# A minibinder against a Klebsiella phage tail assembly protein

The target is a phage tail assembly protein from Klebsiella pneumoniae, possibly a single domain of it.

Target sequence: MTESKTIPGNTAEIKLDFPFTTLGGVEISTVTMRSPTVRDRLINLKSNKPESDATLDLIANLCGLEASDLMNMEVSDYFLLEKQFNVFLLPLAKRAKVK

Starting binder, 94 residues: SETEAQVRRMLRLLLALAERDPEDPDIEDQVRIIREFLTMTGGPFAWFAMAMEALELAEEVEDEKVRELLREVARKMIRFGEEQLRREMRERGQ

Here is the predicted structure of the unmutated complex.
Amino acid sequence: MTESKTIPGNTAEIKLDFPFTTLGGVEISTVTMRSPTVRDRLINLKSNKPESDATLDLIANLCGLEASDLMNMEVSDYFLLEKQFNVFLLPLAKRAKVK
Amino acid sequence: SETEAQVRRMLRLLLALAERDPEDPDIEDQVRIIREFLTMTGGPFAWFAMAMEALELAEEVEDEKVRELLREVARKMIRFGEEQLRREMRERGQ
Repeated sequence: MTESKTIPGNTAEIKLDFPFTTLGGVEISTVTMRSPTVRDRLINLKSNKPESDATLDLIANLCGLEASDLMNMEVSDYFLLEKQFNVFLLPLAKRAKVK
Repeated sequence: SETEAQVRRMLRLLLALAERDPEDPDIEDQVRIIREFLTMTGGPFAWFAMAMEALELAEEVEDEKVRELLREVARKMIRFGEEQLRREMRERGQ
């Protein structure tokens, strides 16, 4: 096994207040979001969609979901995902959570 | 610019959080995220542009507590933009 290093903040787990069901019938109560890469940002920037639709697509992809799946979320839970996405735009040292 | 567009989205999230619950601790965390992002990516005029956006949003808000929160955020953005402008002028040998 090759040595691997885990960098804090590469993924985040977001517990939902209002679990929802995906179009595929999967119940989601916790969302795992990966940090965006340069490729993710380039794909998003080249999108011809309105910015809000493009952002929804990006966040869905980072969560391993479809944009249509996120449309079923309680809006306050979606705000938690959007907040986490914004945290990932910061350098690692600046990502500390406020409790 | 893309920095401004991203901060505009961050500011709209701040408003949504405040309208839901002006006492939500996530509001202060969102303000910190905006500050850190602009500090790392924006020039002083980005701060001023975002201050104007916050003031425009405040005019549309009915809740006086949320309106005053947005005005305070705008005042902070103006101060930080002025500080950054002064710093950049010193670095140019002004």

The site is mostly helical. Binder helix 1 lies against target F79, E82 and N86 and reaches R41 and E51. Binder helix 2 runs from target K83 past L89, L90 and P91 to K94.

Every structure and outcome here is computed, and none is measured. Each variant is built on, and compared with, the best design so far, called the incumbent.

## Helix 1 and target F79

For the L17M, E53Y variant, the interface is predicted to bind far better. Binder L17 only grazes target F79, whereas methionine packs against both F79 and K83, plausibly because its longer, flexible chain spans the gap. Binder R12 and R20 also gain salt bridges to target E51 and E74. Position 53, on helix 3, has no steady contact before or after, although its contribution cannot be excluded. This variant becomes the incumbent.

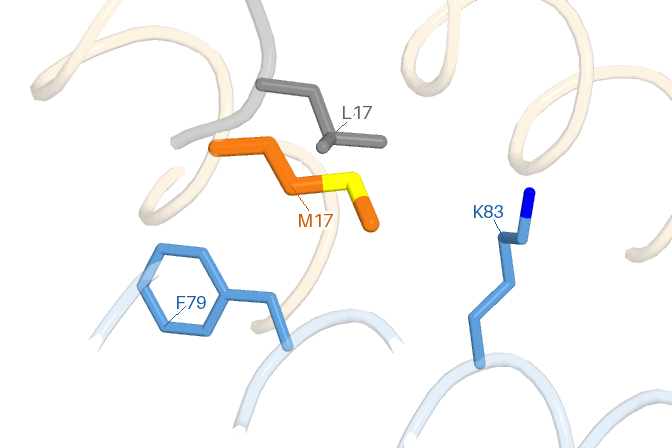
L17M beside target F79 and K83, with the old side chain gray, the new one orange and target residues blue. The close-ups each come from a single predicted structure, whose polar contacts are dashed; the text goes by what most predictions agree on, which may be fewer bonds.

The L13N, R20S variant is predicted to bind far worse, and no reliable complex emerges. In the incumbent, L13 packs against target F79, E82 and K83, while R20 pairs with E74 and covers V75, S76 and F79. Two short polar side chains probably leave the phenylalanine ring poorly covered.

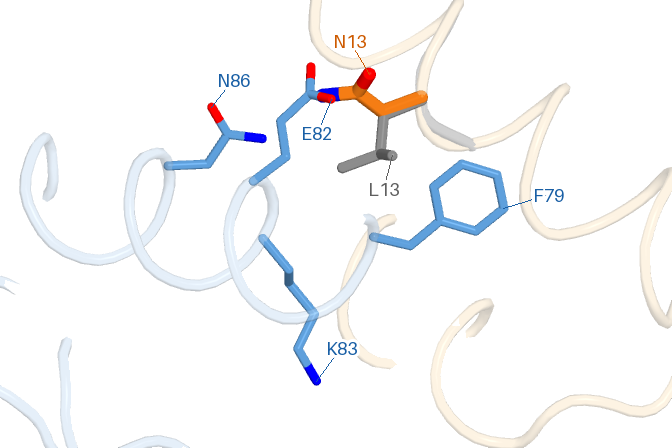
L13N laid onto the earlier design's pose, near target F79, E82, K83 and N86.

## Helix 2, from target K83 to P91

For D29Y with Q30N, the computed call is far worse, with the binder's placement uncertain. D29 forms a salt bridge with target K83, which neutral tyrosine cannot replace. Q30 only brushes K83 and N86, so the lost charge is the more obvious suspect.

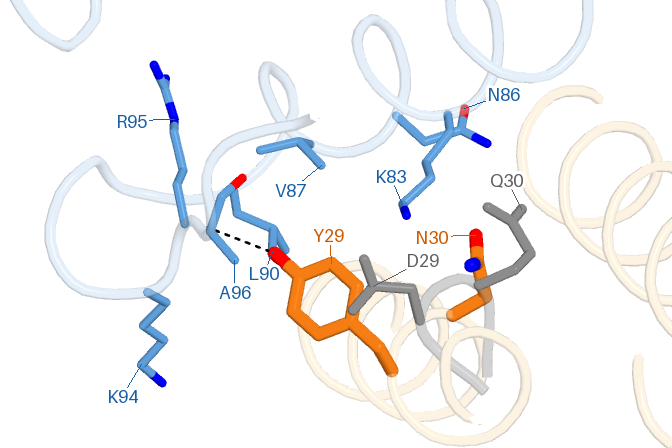
D29Y and Q30N near target K83, N86, V87 and L90.

For the E2I, I33L variant, the interface is predicted to be far weaker and cannot be modelled with confidence. E2, at the start of helix 1, pairs with target R41 and rests on L45. I33 sits among target K83, N86, V87 and L90. Leucine keeps the hydrophobicity but moves the branch point, which may matter in so enclosed a position, although the lost salt bridge could also contribute.

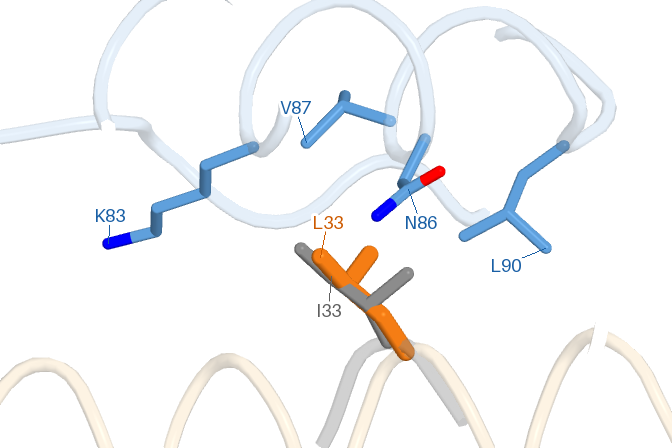
I33L among target K83, N86, V87 and L90.

The E36D, M40E variant is expected to bind far worse and has no dependable pose. E36 lies along target L90 and pairs with K94, and M40 packs against P91. Aspartate shortens the reach to the lysine, while glutamate would bring a charge against a nonpolar proline ring. Either could be costly.

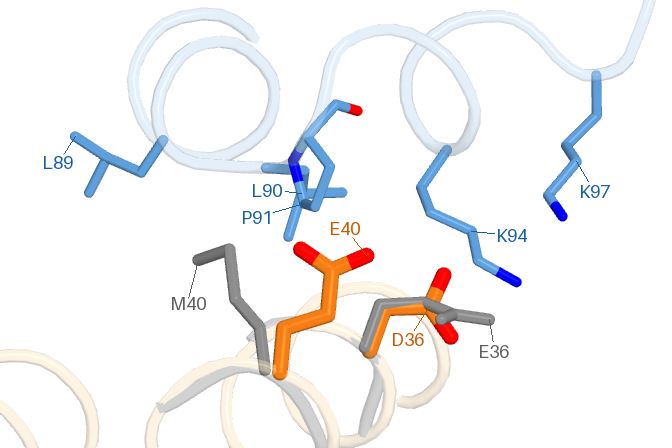
M40E and E36D laid onto the earlier design's pose, near target L90, P91 and K94.

## Across both helices

For L13R with Q84R, the prediction is far worse, and the docking is unresolved. Q84, on binder helix 4, has no steady target contact, so suspicion falls on position 13. Arginine there would put a long, charged chain where leucine meets target F79, close to the positive K83.

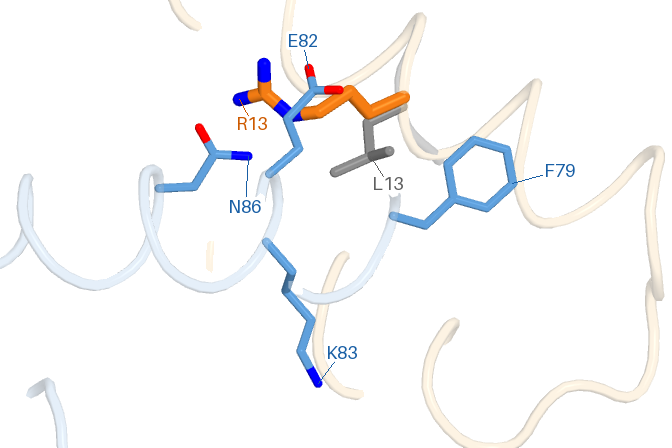
L13R laid onto the earlier design's pose, near target F79, E82, K83 and N86.

For the E2V, M10Y, R20L variant, modelled binding is far worse, again without a trustworthy pose. Valine and leucine cannot keep the salt bridges from E2 to target R41 and from R20 to target E74. Tyrosine also puts a rigid ring where flexible M10 rests on target N86. These effects cannot be separated.

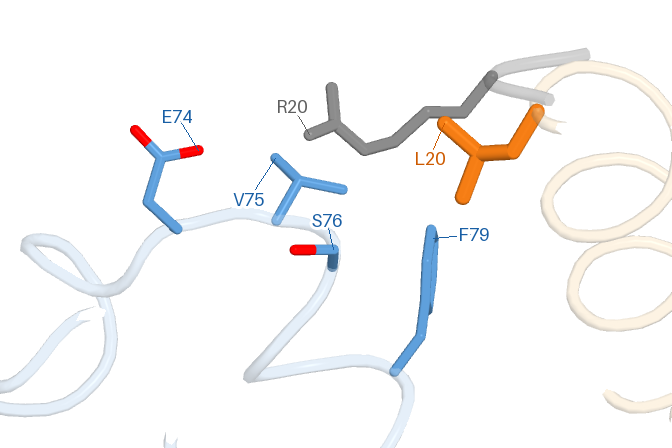
R20L near target E74, V75, S76 and F79.

The E2M, D29E, M40L variant is predicted to bind worse. M2 still packs against target L45 but loses the salt bridge to R41. E29 touches target K83 and K97, yet no longer forms a salt bridge with K83, and L40 keeps the contact with P91. The lost ion pairs are a plausible cause: keeping a charge does not guarantee keeping its geometry.

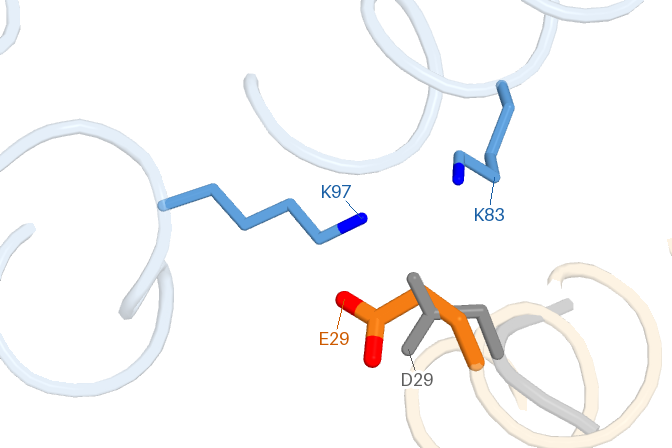
D29E beside target K83 and K97.

For E2Y, R20K and F37A together, the computed call is far worse, and no clear binding mode is found. Alanine removes the ring with which F37 covers target L89 and L90, probably leaving a hydrophobic gap. Tyrosine cannot form the salt bridge to target R41, and lysine keeps the charge of R20 but lacks its flat end group.

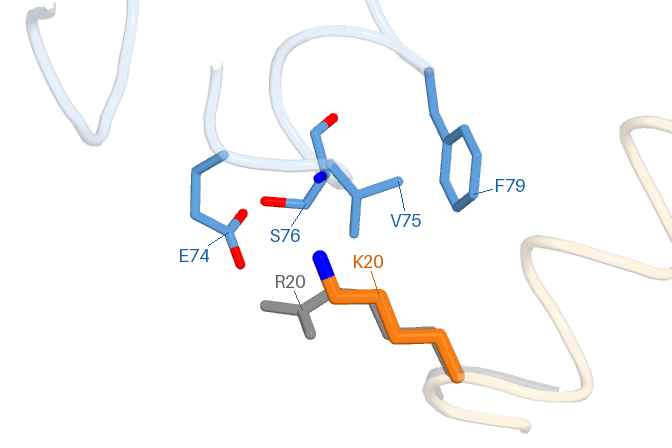
R20K laid onto the earlier design's pose, near target E74, V75, S76 and F79.

## Target L89 to P91 and the neighboring helix

For the Q30M, F37Y, M40F variant, the interface is predicted to bind better. M30 packs against target K83, which glutamine barely reaches. Y37 keeps the contacts with target L89 and L90, and F40 those with P91, although binder R20 slips off target F79. Methionine suits the nonpolar stem of a lysine, and aromatic rings stack well on proline, but no one substitution can be credited. All three pass into the new incumbent.

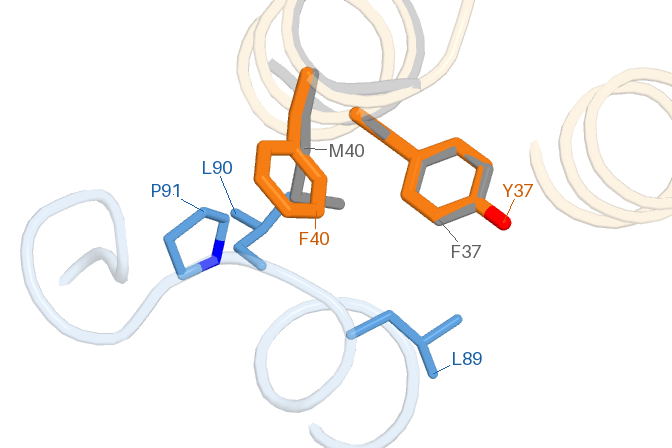
F37Y and M40F against target L89, L90 and P91.

The M10S, R12K, Y37F variant is expected to bind far worse, with no settled pose. Serine shortens the side chain that meets target N86, and lysine alters the group paired with target E51. Phenylalanine at 37 already packs against L89 and L90 in earlier designs, so the helix 1 substitutions are the likelier cause.

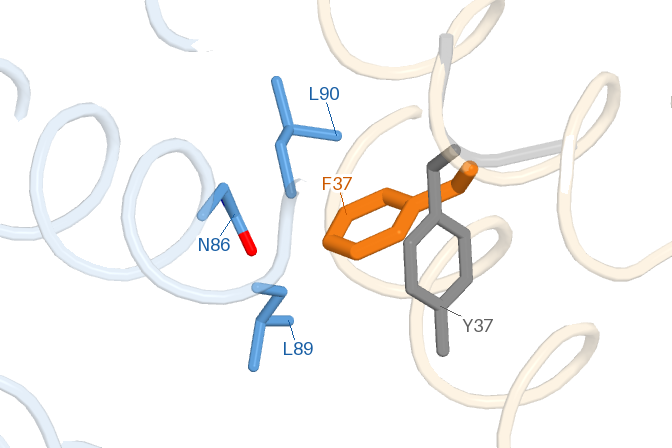
Y37F laid onto the earlier design's pose, near target N86, L89 and L90.

## Around target E51, F79 and K83

For E2D, R9A and L13F together, the prediction is far worse, and the complex is poorly defined. E2 now hardly touches the target. Alanine removes the packing and salt bridge between R9 and target E51, and phenylalanine may be too bulky for the space L13 occupies against target F79 and E82.

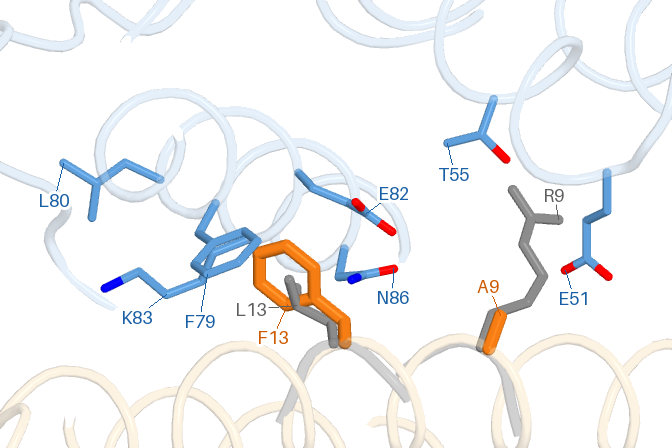
L13F and R9A laid onto the earlier design's pose, near target E51, F79, E82 and K83.

For the R20H, D26E, R35F variant, modelled binding is better. H20 gives up the salt bridge to target E74 but keeps V75 and regains F79, so that ion pair appears dispensable. The longer E26 retains the salt bridge to target K83 and adds packing on L80. Position 35 has no steady contact in either form. Binder M30 and F40 also reach target N86 and K94, while D29 loses its packing on K83. Broader nonpolar contact may explain the gain, and this variant becomes the incumbent.

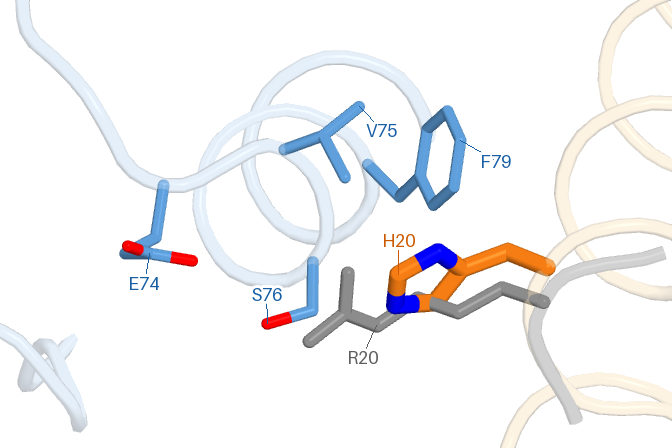
R20H near target E74, V75, S76 and F79.

The E2Q, R9S, L13T variant is predicted to bind far worse. Position 2 remains marginal. S9 offers target E51 a hydrogen bond in place of a salt bridge and packing. T13 hydrogen-bonds to target E82 but leaves F79, and binder M30 and R32 lose their packing on target K83 and V98. The new hydrogen bonds apparently do not repay these losses.

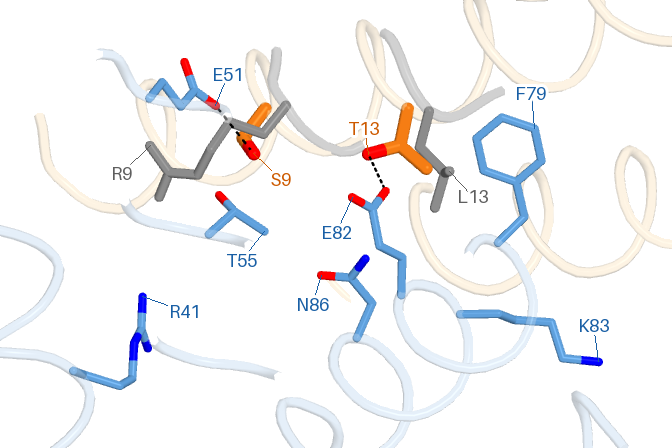
L13T and R9S near target R41, E51, F79 and E82.

For M10Y, L13R and A16L together, the computed call is far worse, and the binder finds no convincing position. All three enlarge side chains on the face of helix 1 that meets target N86, E82 and F79. Crowding is a reasonable inference, particularly as A16 already touches F79 with only a methyl group.

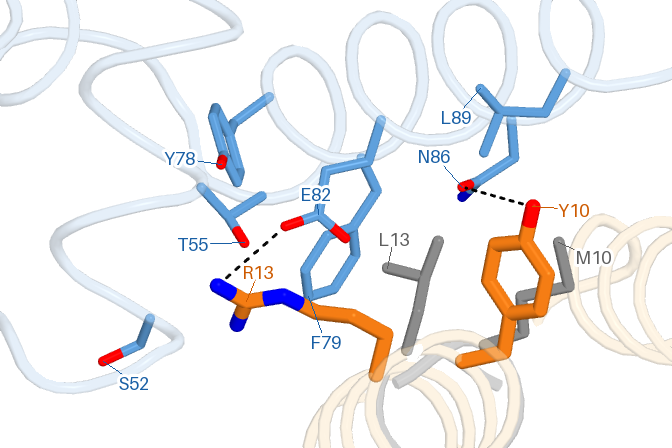
L13R and M10Y near target F79, E82, N86 and L89.

## The edges of the site

For the E26K, R32V, F40L variant, the interface is predicted to be weaker. K26 still packs against target L80 but cannot pair with the like-charged K83. V32 keeps the contact with target V98, while L40 holds P91 and loses K94. Binder D29 gains packing on V98 and E36 a salt bridge to K94, apparently too little to offset the reversed charge and the missing ring.

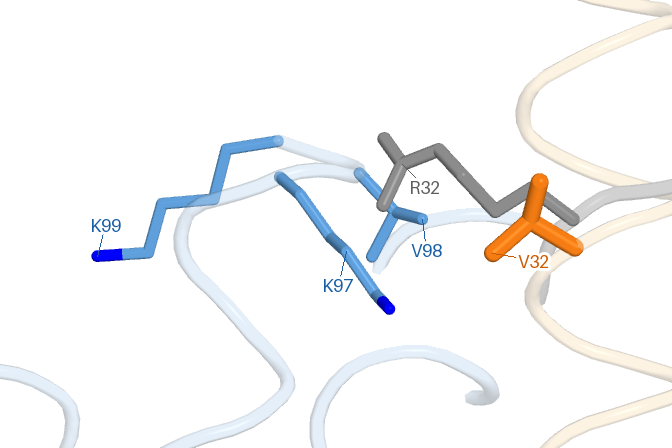
R32V near target K97, V98 and K99.

The Q6L, M17I, F40A variant is expected to bind far worse. L6 packs against target R41 and L89 but cannot make glutamine's hydrogen bond to N86. I17 still meets target F79, and A40 touches P91 but not K94. Binder M30 also comes off target K83. Despite some new contacts elsewhere, the lost hydrogen bond and the much smaller side chain at 40 probably dominate.

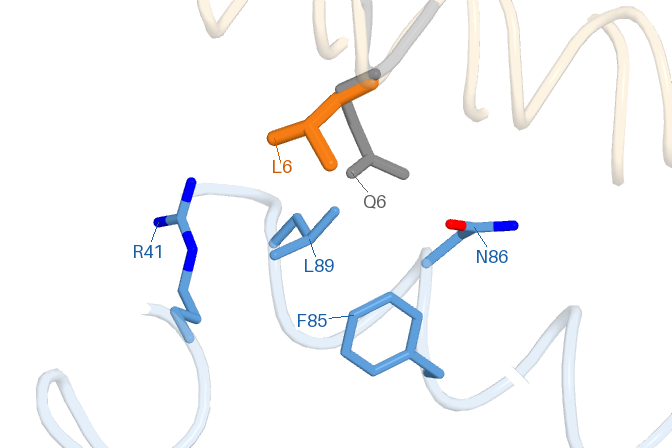
Q6L near target R41, F85, N86 and L89.

For L13G, E26H and E36D together, the prediction is worse. G13 leaves target F79 and scarcely reaches E82. H26 keeps target L80 but trades the K83 salt bridge for a hydrogen bond, and D36 keeps L90 but falls short of K94. Binder Q6 and M30 lose their contacts with target N86, and R32 with V98. The contacts do not explain why this loss is milder than for the other variants at position 13.

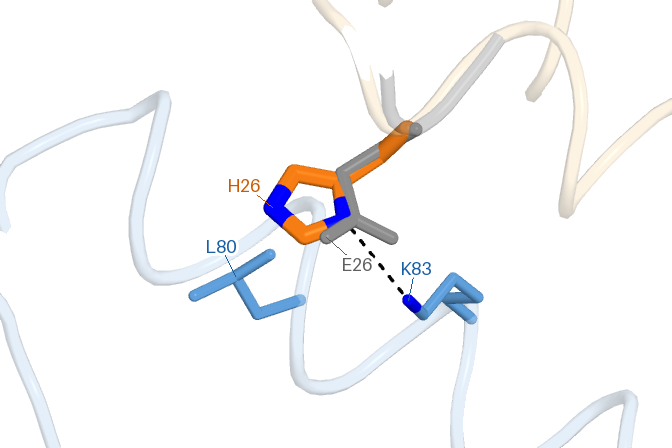
E26H beside target L80 and K83.

## What this target wants from a binder

The best design overall carries L17M, R20H, D26E, Q30M, R35F, F37Y, M40F and E53Y. It has a confidently modelled interface and is predicted to bind far better than the starting design.

Final sequence: SETEAQVRRMLRLLLAMAEHDPEDPEIEDMVRIIFEYLTFTGGPFAWFAMAMYALELAEEVEDEKVRELLREVARKMIRFGEEQLRREMRERGQ

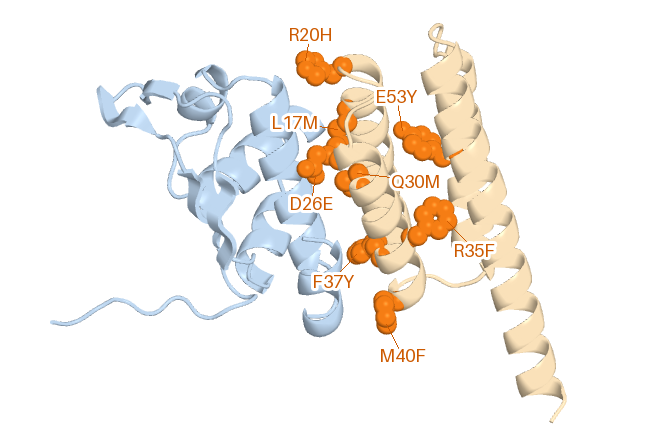
The final complex, with the target pale blue, the binder pale orange and side chains that differ from the start as orange spheres.

Because the substitutions come in groups, preferences at single positions are inferences. On helix 1, the predictions favor close cover of target F79 by L13, a small A16, M17 and H20. Every variant that replaces L13 fares worse, whether the replacement is smaller, polar, charged or aromatic. They also favor keeping Q6 and M10 against target N86, and R9 and R12 paired with target E51. No variant that replaces binder E2 improves, although its contacts fade in later designs.

On helix 2, the predictions favor acidic E26 and D29 beside target K83, with M30 along the lysine and I33 against V87 and L90. Farther on, they favor the reach of glutamate at 36 toward target K94, and aromatic rings at 37 and 40 over target L89, L90 and P91.

The changes to avoid, by these predictions, are removing the acids near target K83, shrinking the side chains over L89 to P91, crowding the face of helix 1, and exchanging its nonpolar packing for short polar groups.